A minibinder against a Lokiarchaeota nucleotidyltransferase domain protein

The target is a polymerase beta nucleotidyltransferase domain-containing protein from a Candidatus Lokiarchaeota archaeon, possibly just one domain of it. The site is mostly helical, with a stretch of strand and a few loop residues, and it mixes hydrophobic side chains with charged ones.

Target sequence: MVDSKGLRSLNDIINQIKEDFSFISENPNILGVFLYGSTIYRAHHHRSDIDVCVVTKYKKLVKAYNYIMENLNRNIHEYDIRFFKGLPLKIQGEIMENGVLVVSKNKYELYEYLFPYRKKYEDWKFKITYCM

The starting design, a 78-residue minibinder: NDDDEDEEELLRVAIKAARRGIEAGAEEAGKRFVLRALRDVGPDDEDIKELVKILEKMTLRQIERILEILLRELRARR

Predicted complex (target, then binder):
Amino acid sequence: MVDSKGLRSLNDIINQIKEDFSFISENPNILGVFLYGSTIYRAHHHRSDIDVCVVTKYKKLVKAYNYIMENLNRNIHEYDIRFFKGLPLKIQGEIMENGVLVVSKNKYELYEYLFPYRKKYEDWKFKITYCM
Amino acid sequence: NDDDEDEEELLRVAIKAARRGIEAGAEEAGKRFVLRALRDVGPDDEDIKELVKILEKMTLRQIERILEILLRELRARR
């Protein structure tokens, strides 16, 4: 729900993502949807995009883009949709550490998929900390 | 071949994204989706990089028309 200043609560945004991305439950190649970015820690302005990250097993991202384009309803333009493996390592790490998992049918499969990325991120953080 | 099929699929996805943006009056969001799809699918492809630079300067309607021309040309080779 949007208040008189055009602000939306975090819970309202999470519920919208749950509804809009419910279709992914029928696709075994889509492992989950995270909410991330500035939306997590402050009220969302009505003109700001909602940052979502889709975790997919598709080897070719064109398949993931096609799937989203074929299935996401008219709210698609409220979202800034990114796919996990296409993101910079730092952003991947922020999603894994601080993102809100909103939709996932099989969390064990999701976390198994994310494990090598988590290792890469932890190694990267160690190198930055050690060398700095 | 497989490369031609991937290119055709990319063009179809991008055209549909452009059309959905036009229909919704969502110029910036639609354009962001189109350009991001192109960048993500062909990050090391110099032709795609150059196409993105050209499309960045255009309206979503212009983008749709150019992508439709490219798709038609690709299909004519097959």

All structures and binding effects here come from computation rather than measurement. Each mutant is built on the best design so far, the incumbent, and compared with it.

At the start, the binder's first helix runs along the target from K60 to N73. Its second helix meets target V62, Y65, I68, M69 and I76, and also reaches target H77 and the charged group of D49, D80 and R82.

The mutant with L to K at position 10 is predicted to lose much of its affinity for the target. Binder L10, in the first helix, rests against target V62, and so does the lysine. Some contacts form elsewhere, but others go, including the salt bridge from binder R32 to target D80. A charge beside valine is probably a poor substitute for leucine.

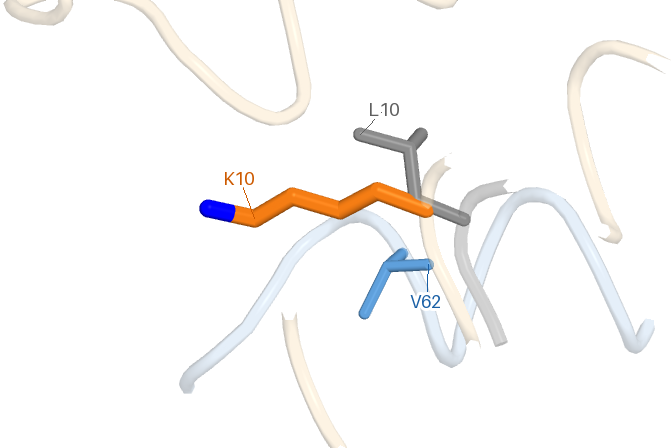
L to K at position 10 beside target V62, with the old side chain gray, the new one orange and the target residue blue. Only one of the repeated predictions is pictured each time, with dashes for its possible hydrogen bonds; some don't hold up in repeat predictions, and the text doesn't count them.

With G to A at position 30, the design is expected to bind far less strongly. This second-helix glycine only grazes target H77, and alanine makes no lasting contact. Nearby, binder R32 loses target D80 and binder F33 loses target I68, which suggests that even a methyl group here disturbs how the helix sits.

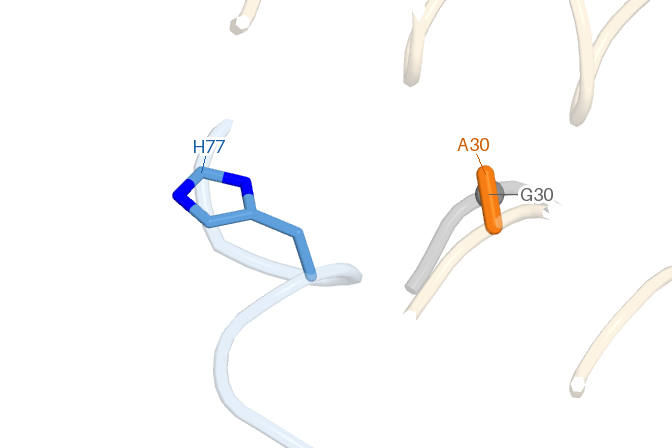
G to A at position 30, with target H77.

Computed against the incumbent, R to V at position 20 with F to V at position 33 is strongly negative for binding. Binder R20 normally hydrogen bonds to the backbone of target M69, L72 and N73, while binder F33 lies among target Y65, I68, M69 and I76. The mutant cannot be placed reliably on the target. Valine seems too short for either job, though the two effects cannot be separated.

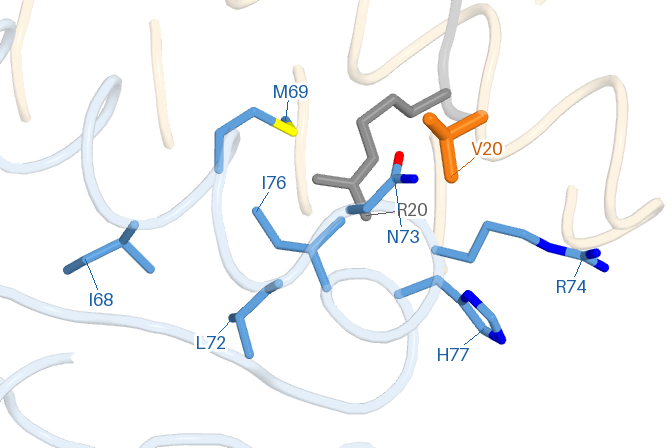
R to V at position 20, with target residues including M69, L72 and N73.

F to L at position 33, on its own, is predicted to cost a great deal of affinity. Leucine keeps target M69 and I76 but no longer reaches Y65 or I68. Being hydrophobic is apparently not enough, and this patch seems to need the breadth of the ring.

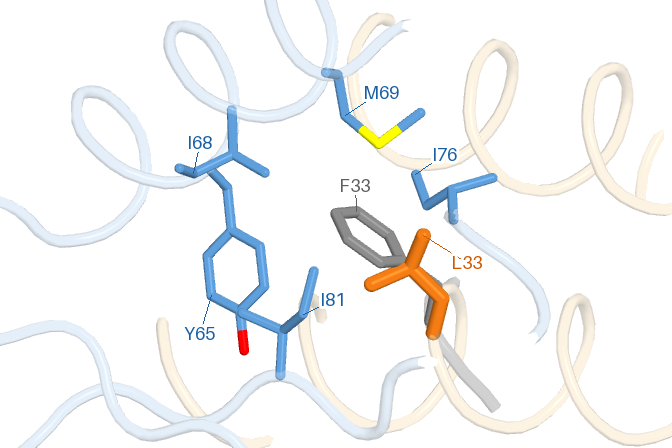
F to L at position 33, among target Y65, I68, M69, I76 and I81.

The mutant with G to M at position 21 and A to T at position 29 is modelled as binding less strongly. Methionine reaches target I76 and H77, where glycine hardly met H77, and threonine adds a hydrogen bond to the backbone of H77 while keeping alanine's contact with it. However, binder R20 loses its packing against target M69 and its bond to N73, and binder F33 loses target I68. The added bulk may displace more useful contacts than it makes.

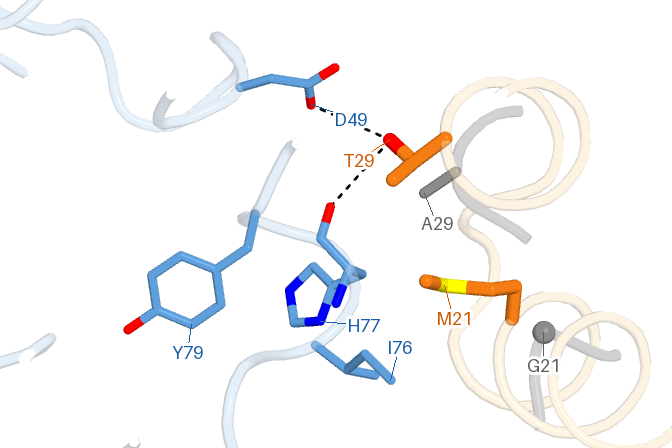
G to M at position 21 and A to T at position 29, with target D49, I76, H77 and Y79.

For K to R at position 16 with R to Q at position 36, the computed effect on binding is negative. In the first helix, arginine retains lysine's contact with target M69 and its salt bridge to E70, and adds packing against E70. In the second, glutamine stays against target R82, removing a close pairing of positive charges but giving up the salt bridge to target D80. That bridge is the visible loss, but either edit could be responsible.

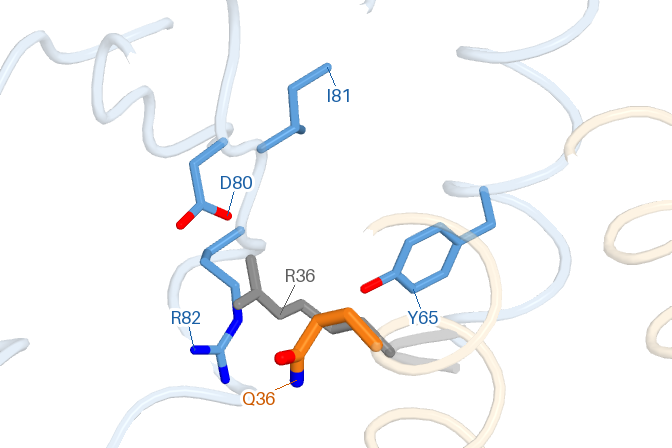
R to Q at position 36, with target Y65, D80, I81 and R82.

The mutant with R to M at position 32 and V to N at position 41 is predicted to lose affinity. Methionine touches target D80 but cannot replace arginine's salt bridges to D49 and D80. Asparagine, further along the second helix, keeps valine's contact with target V62, bonds to its backbone and reaches L61. Lost charge pairing is a plausible cause, as is a polar amide among hydrophobic neighbours.

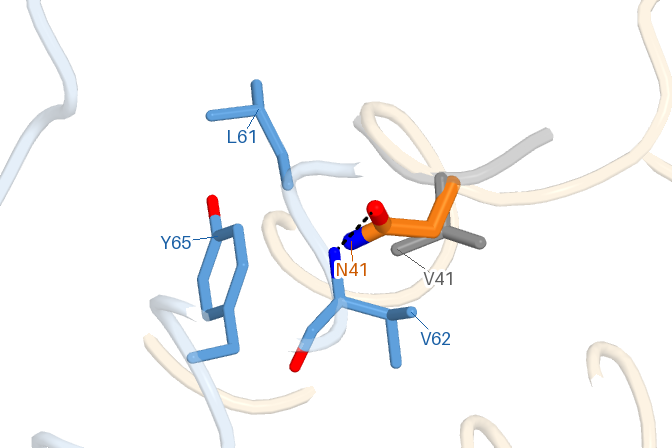
V to N at position 41, with target L61, V62 and Y65.

With E to D at position 9 and A to Y at position 24, binding is expected to be much weaker. The shorter aspartate still meets target V62 but loses glutamate's packing and salt bridge with K63. Tyrosine lies against target R74 and H77, where alanine only brushed H77. Binder L10 also comes off target V62, and binder F33 off target I68, so one or both of these first-helix edits may shift the fit.

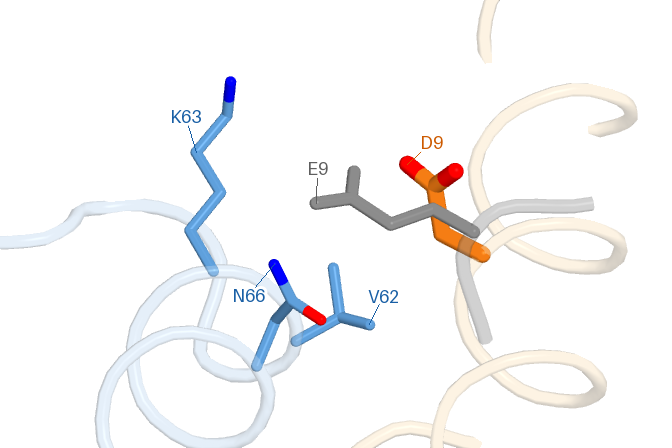
E to D at position 9, with target V62, K63 and N66.

R to W at position 36 with A to F at position 37 computes as strongly negative for binding. In the incumbent, binder R36 pairs with target D80 and binder A37 sits against target Y65. No trustworthy complex emerges for the mutant, so there are no new contacts to read. Adjacent large rings may crowd the surface around that tyrosine.

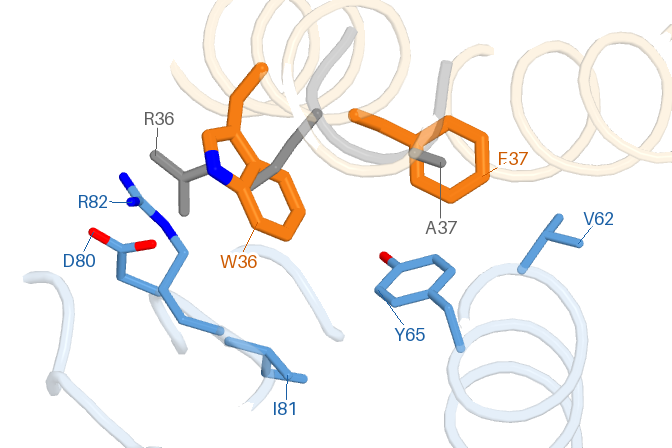
R to W at position 36 and A to F at position 37, with target V62, Y65, D80, I81 and R82.

R to K at position 32 with F to L at position 33 is predicted to lower affinity. Lysine preserves the salt bridges to target D49 and D80, while leucine again misses target Y65 and I68. The lost ring is the likely cause, although the contacts do not explain why the pair suffers less than the leucine edit alone.

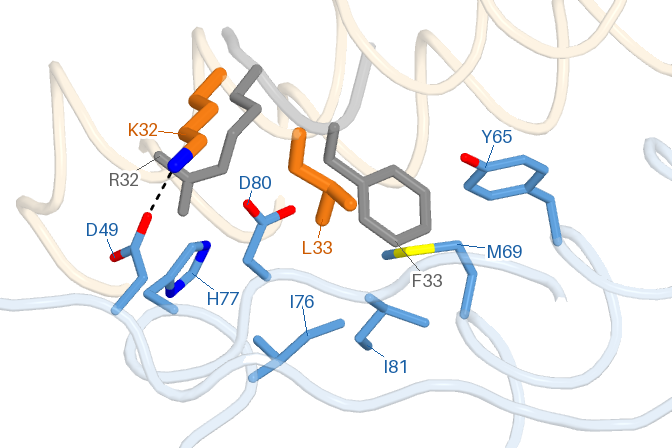
R to K at position 32 and F to L at position 33, with target residues including D49, Y65, M69, I76 and D80.

The mutant with L to M at position 10 and D to N at position 40 is expected to bind far less strongly. Binder L10 ordinarily contacts target V62, and binder D40 lies against target Y65 and hydrogen bonds to it. Both edits look mild, yet the mutant finds no dependable placement, leaving the cause unresolved.

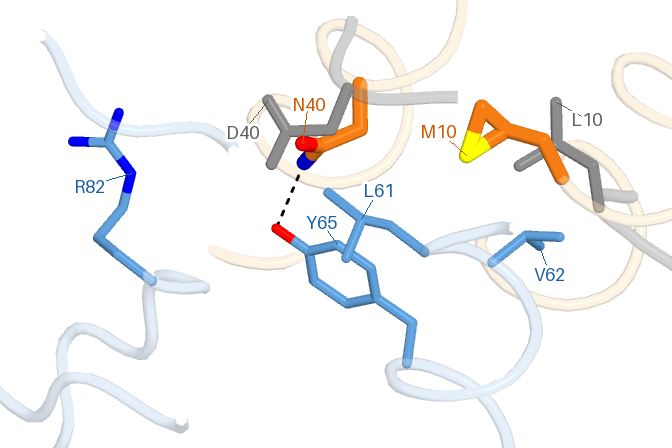
L to M at position 10 and D to N at position 40, with target L61, V62, Y65 and R82.

E to M at position 9 has a positive computed effect on binding. Methionine gives up the salt bridge to target K63 but keeps the packing against V62 and K63 and extends it to N66. Elsewhere, binder R32 gains packing against target D80, while binder R20 loses target N73 and binder F33 loses target I76. A long, flexible side chain along the target helix may make up for the missing charge. This mutant becomes the incumbent.

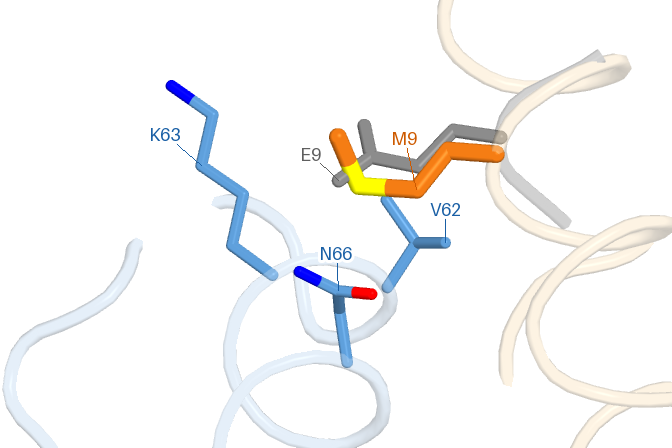
E to M at position 9, with target V62, K63 and N66.

The mutant with R to I at position 32 is predicted to lose affinity. In this incumbent, the arginine bridges to target D49 and D80 and hydrogen bonds to the backbone of Y79, whereas isoleucine holds no stable contact. As the earlier methionine also suggests, this acidic spot seems to want a long, positive side chain.

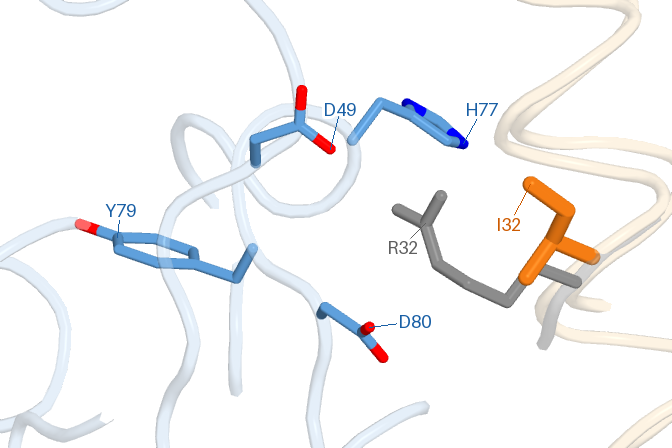
R to I at position 32, with target D49, H77, Y79 and D80.

With D to I at position 2 and M to E at position 9, the design is expected to bind more strongly, and it becomes the incumbent. Restoring glutamate trades the contact with target N66 for the original salt bridge to K63. In the binder's N-terminal loop, aspartate only skims target K60, and isoleucine has no persistent partner. This mutant differs from the start only at position 2, so its advantage over the start belongs to that edit, although the contacts there do not explain it.

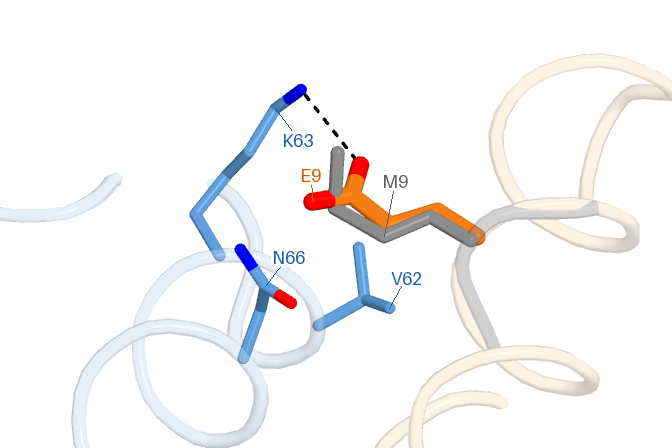
M to E at position 9, with target V62, K63 and N66.

Computed against the new incumbent, R to Q at position 36 is about flat for binding and is not kept. Glutamine replaces the salt bridge to target D80 with a hydrogen bond, and the residue gains a backbone hydrogen bond to target Y65. Both the packing and the like-charge pairing with target R82 disappear, and these changes may cancel. This casts suspicion on the position 16 arginine in the earlier pair, though that was a different background.

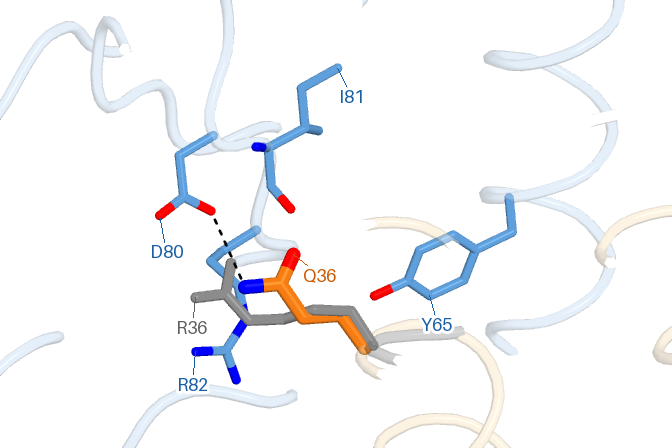
R to Q at position 36, with target Y65, D80, I81 and R82.

The mutant with A to R at position 26 is predicted to keep roughly the incumbent's affinity. From this binder loop, arginine touches target H77 as alanine does and adds a hydrogen bond to its backbone. The cost of ordering a flexible side chain may offset that bond, and the incumbent stays.

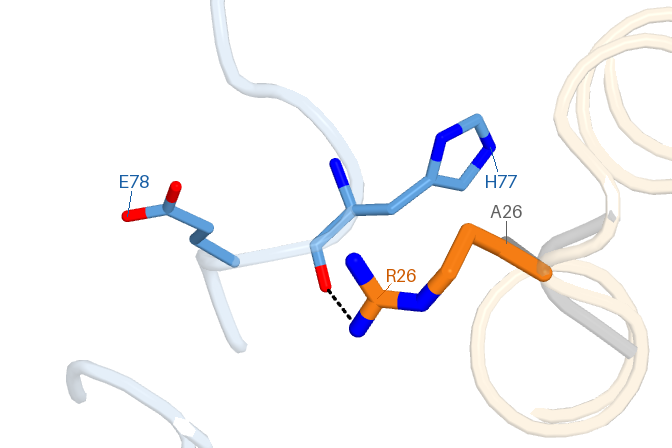
A to R at position 26, with target H77 and E78.

The best design overall differs from the start only by D to I at position 2, and its interface is predicted with confidence: NIDDEDEEELLRVAIKAARRGIEAGAEEAGKRFVLRALRDVGPDDEDIKELVKILEKMTLRQIERILEILLRELRARR

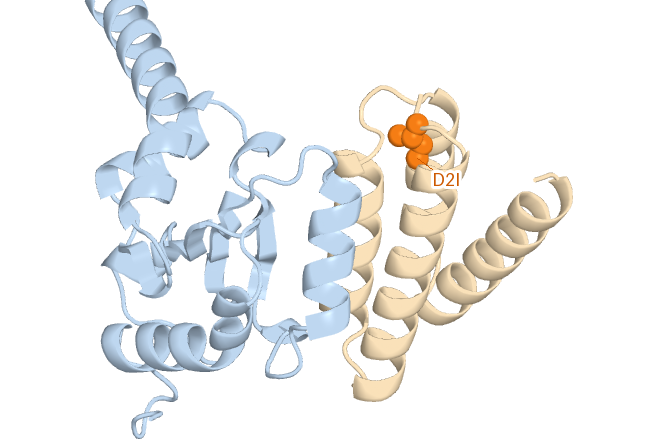
The whole final complex, with the target pale blue, the binder pale orange and the changed side chain, binder I2, as orange spheres.

The predictions favor a binder that covers the target's hydrophobic patch and pairs with the charges around it. Binder F33 supplies a broad ring against target Y65, I68 and M69, supported by nonpolar binder L10, V13, A17, A37 and V41. Position 32 appears to need a long cation for target D49 and D80. Binder R20 bonds to the target backbone and binder D40 to target Y65, though neither was edited alone, while binder D6 and K16 pair with target K60 and E70 respectively.

Binder position 9 accepts glutamate or methionine, position 36 tolerates glutamine and position 26 arginine, and position 2 does better with isoleucine than aspartate. The predictions argue against shrinking binder F33, putting lysine at position 10, making position 32 hydrophobic or adding a methyl at position 30. On the less certain evidence of paired edits, they also discourage shortening positions 9 and 20 and adding bulk at 21, 24, 29, 36 and 37, even where that bulk makes new contacts.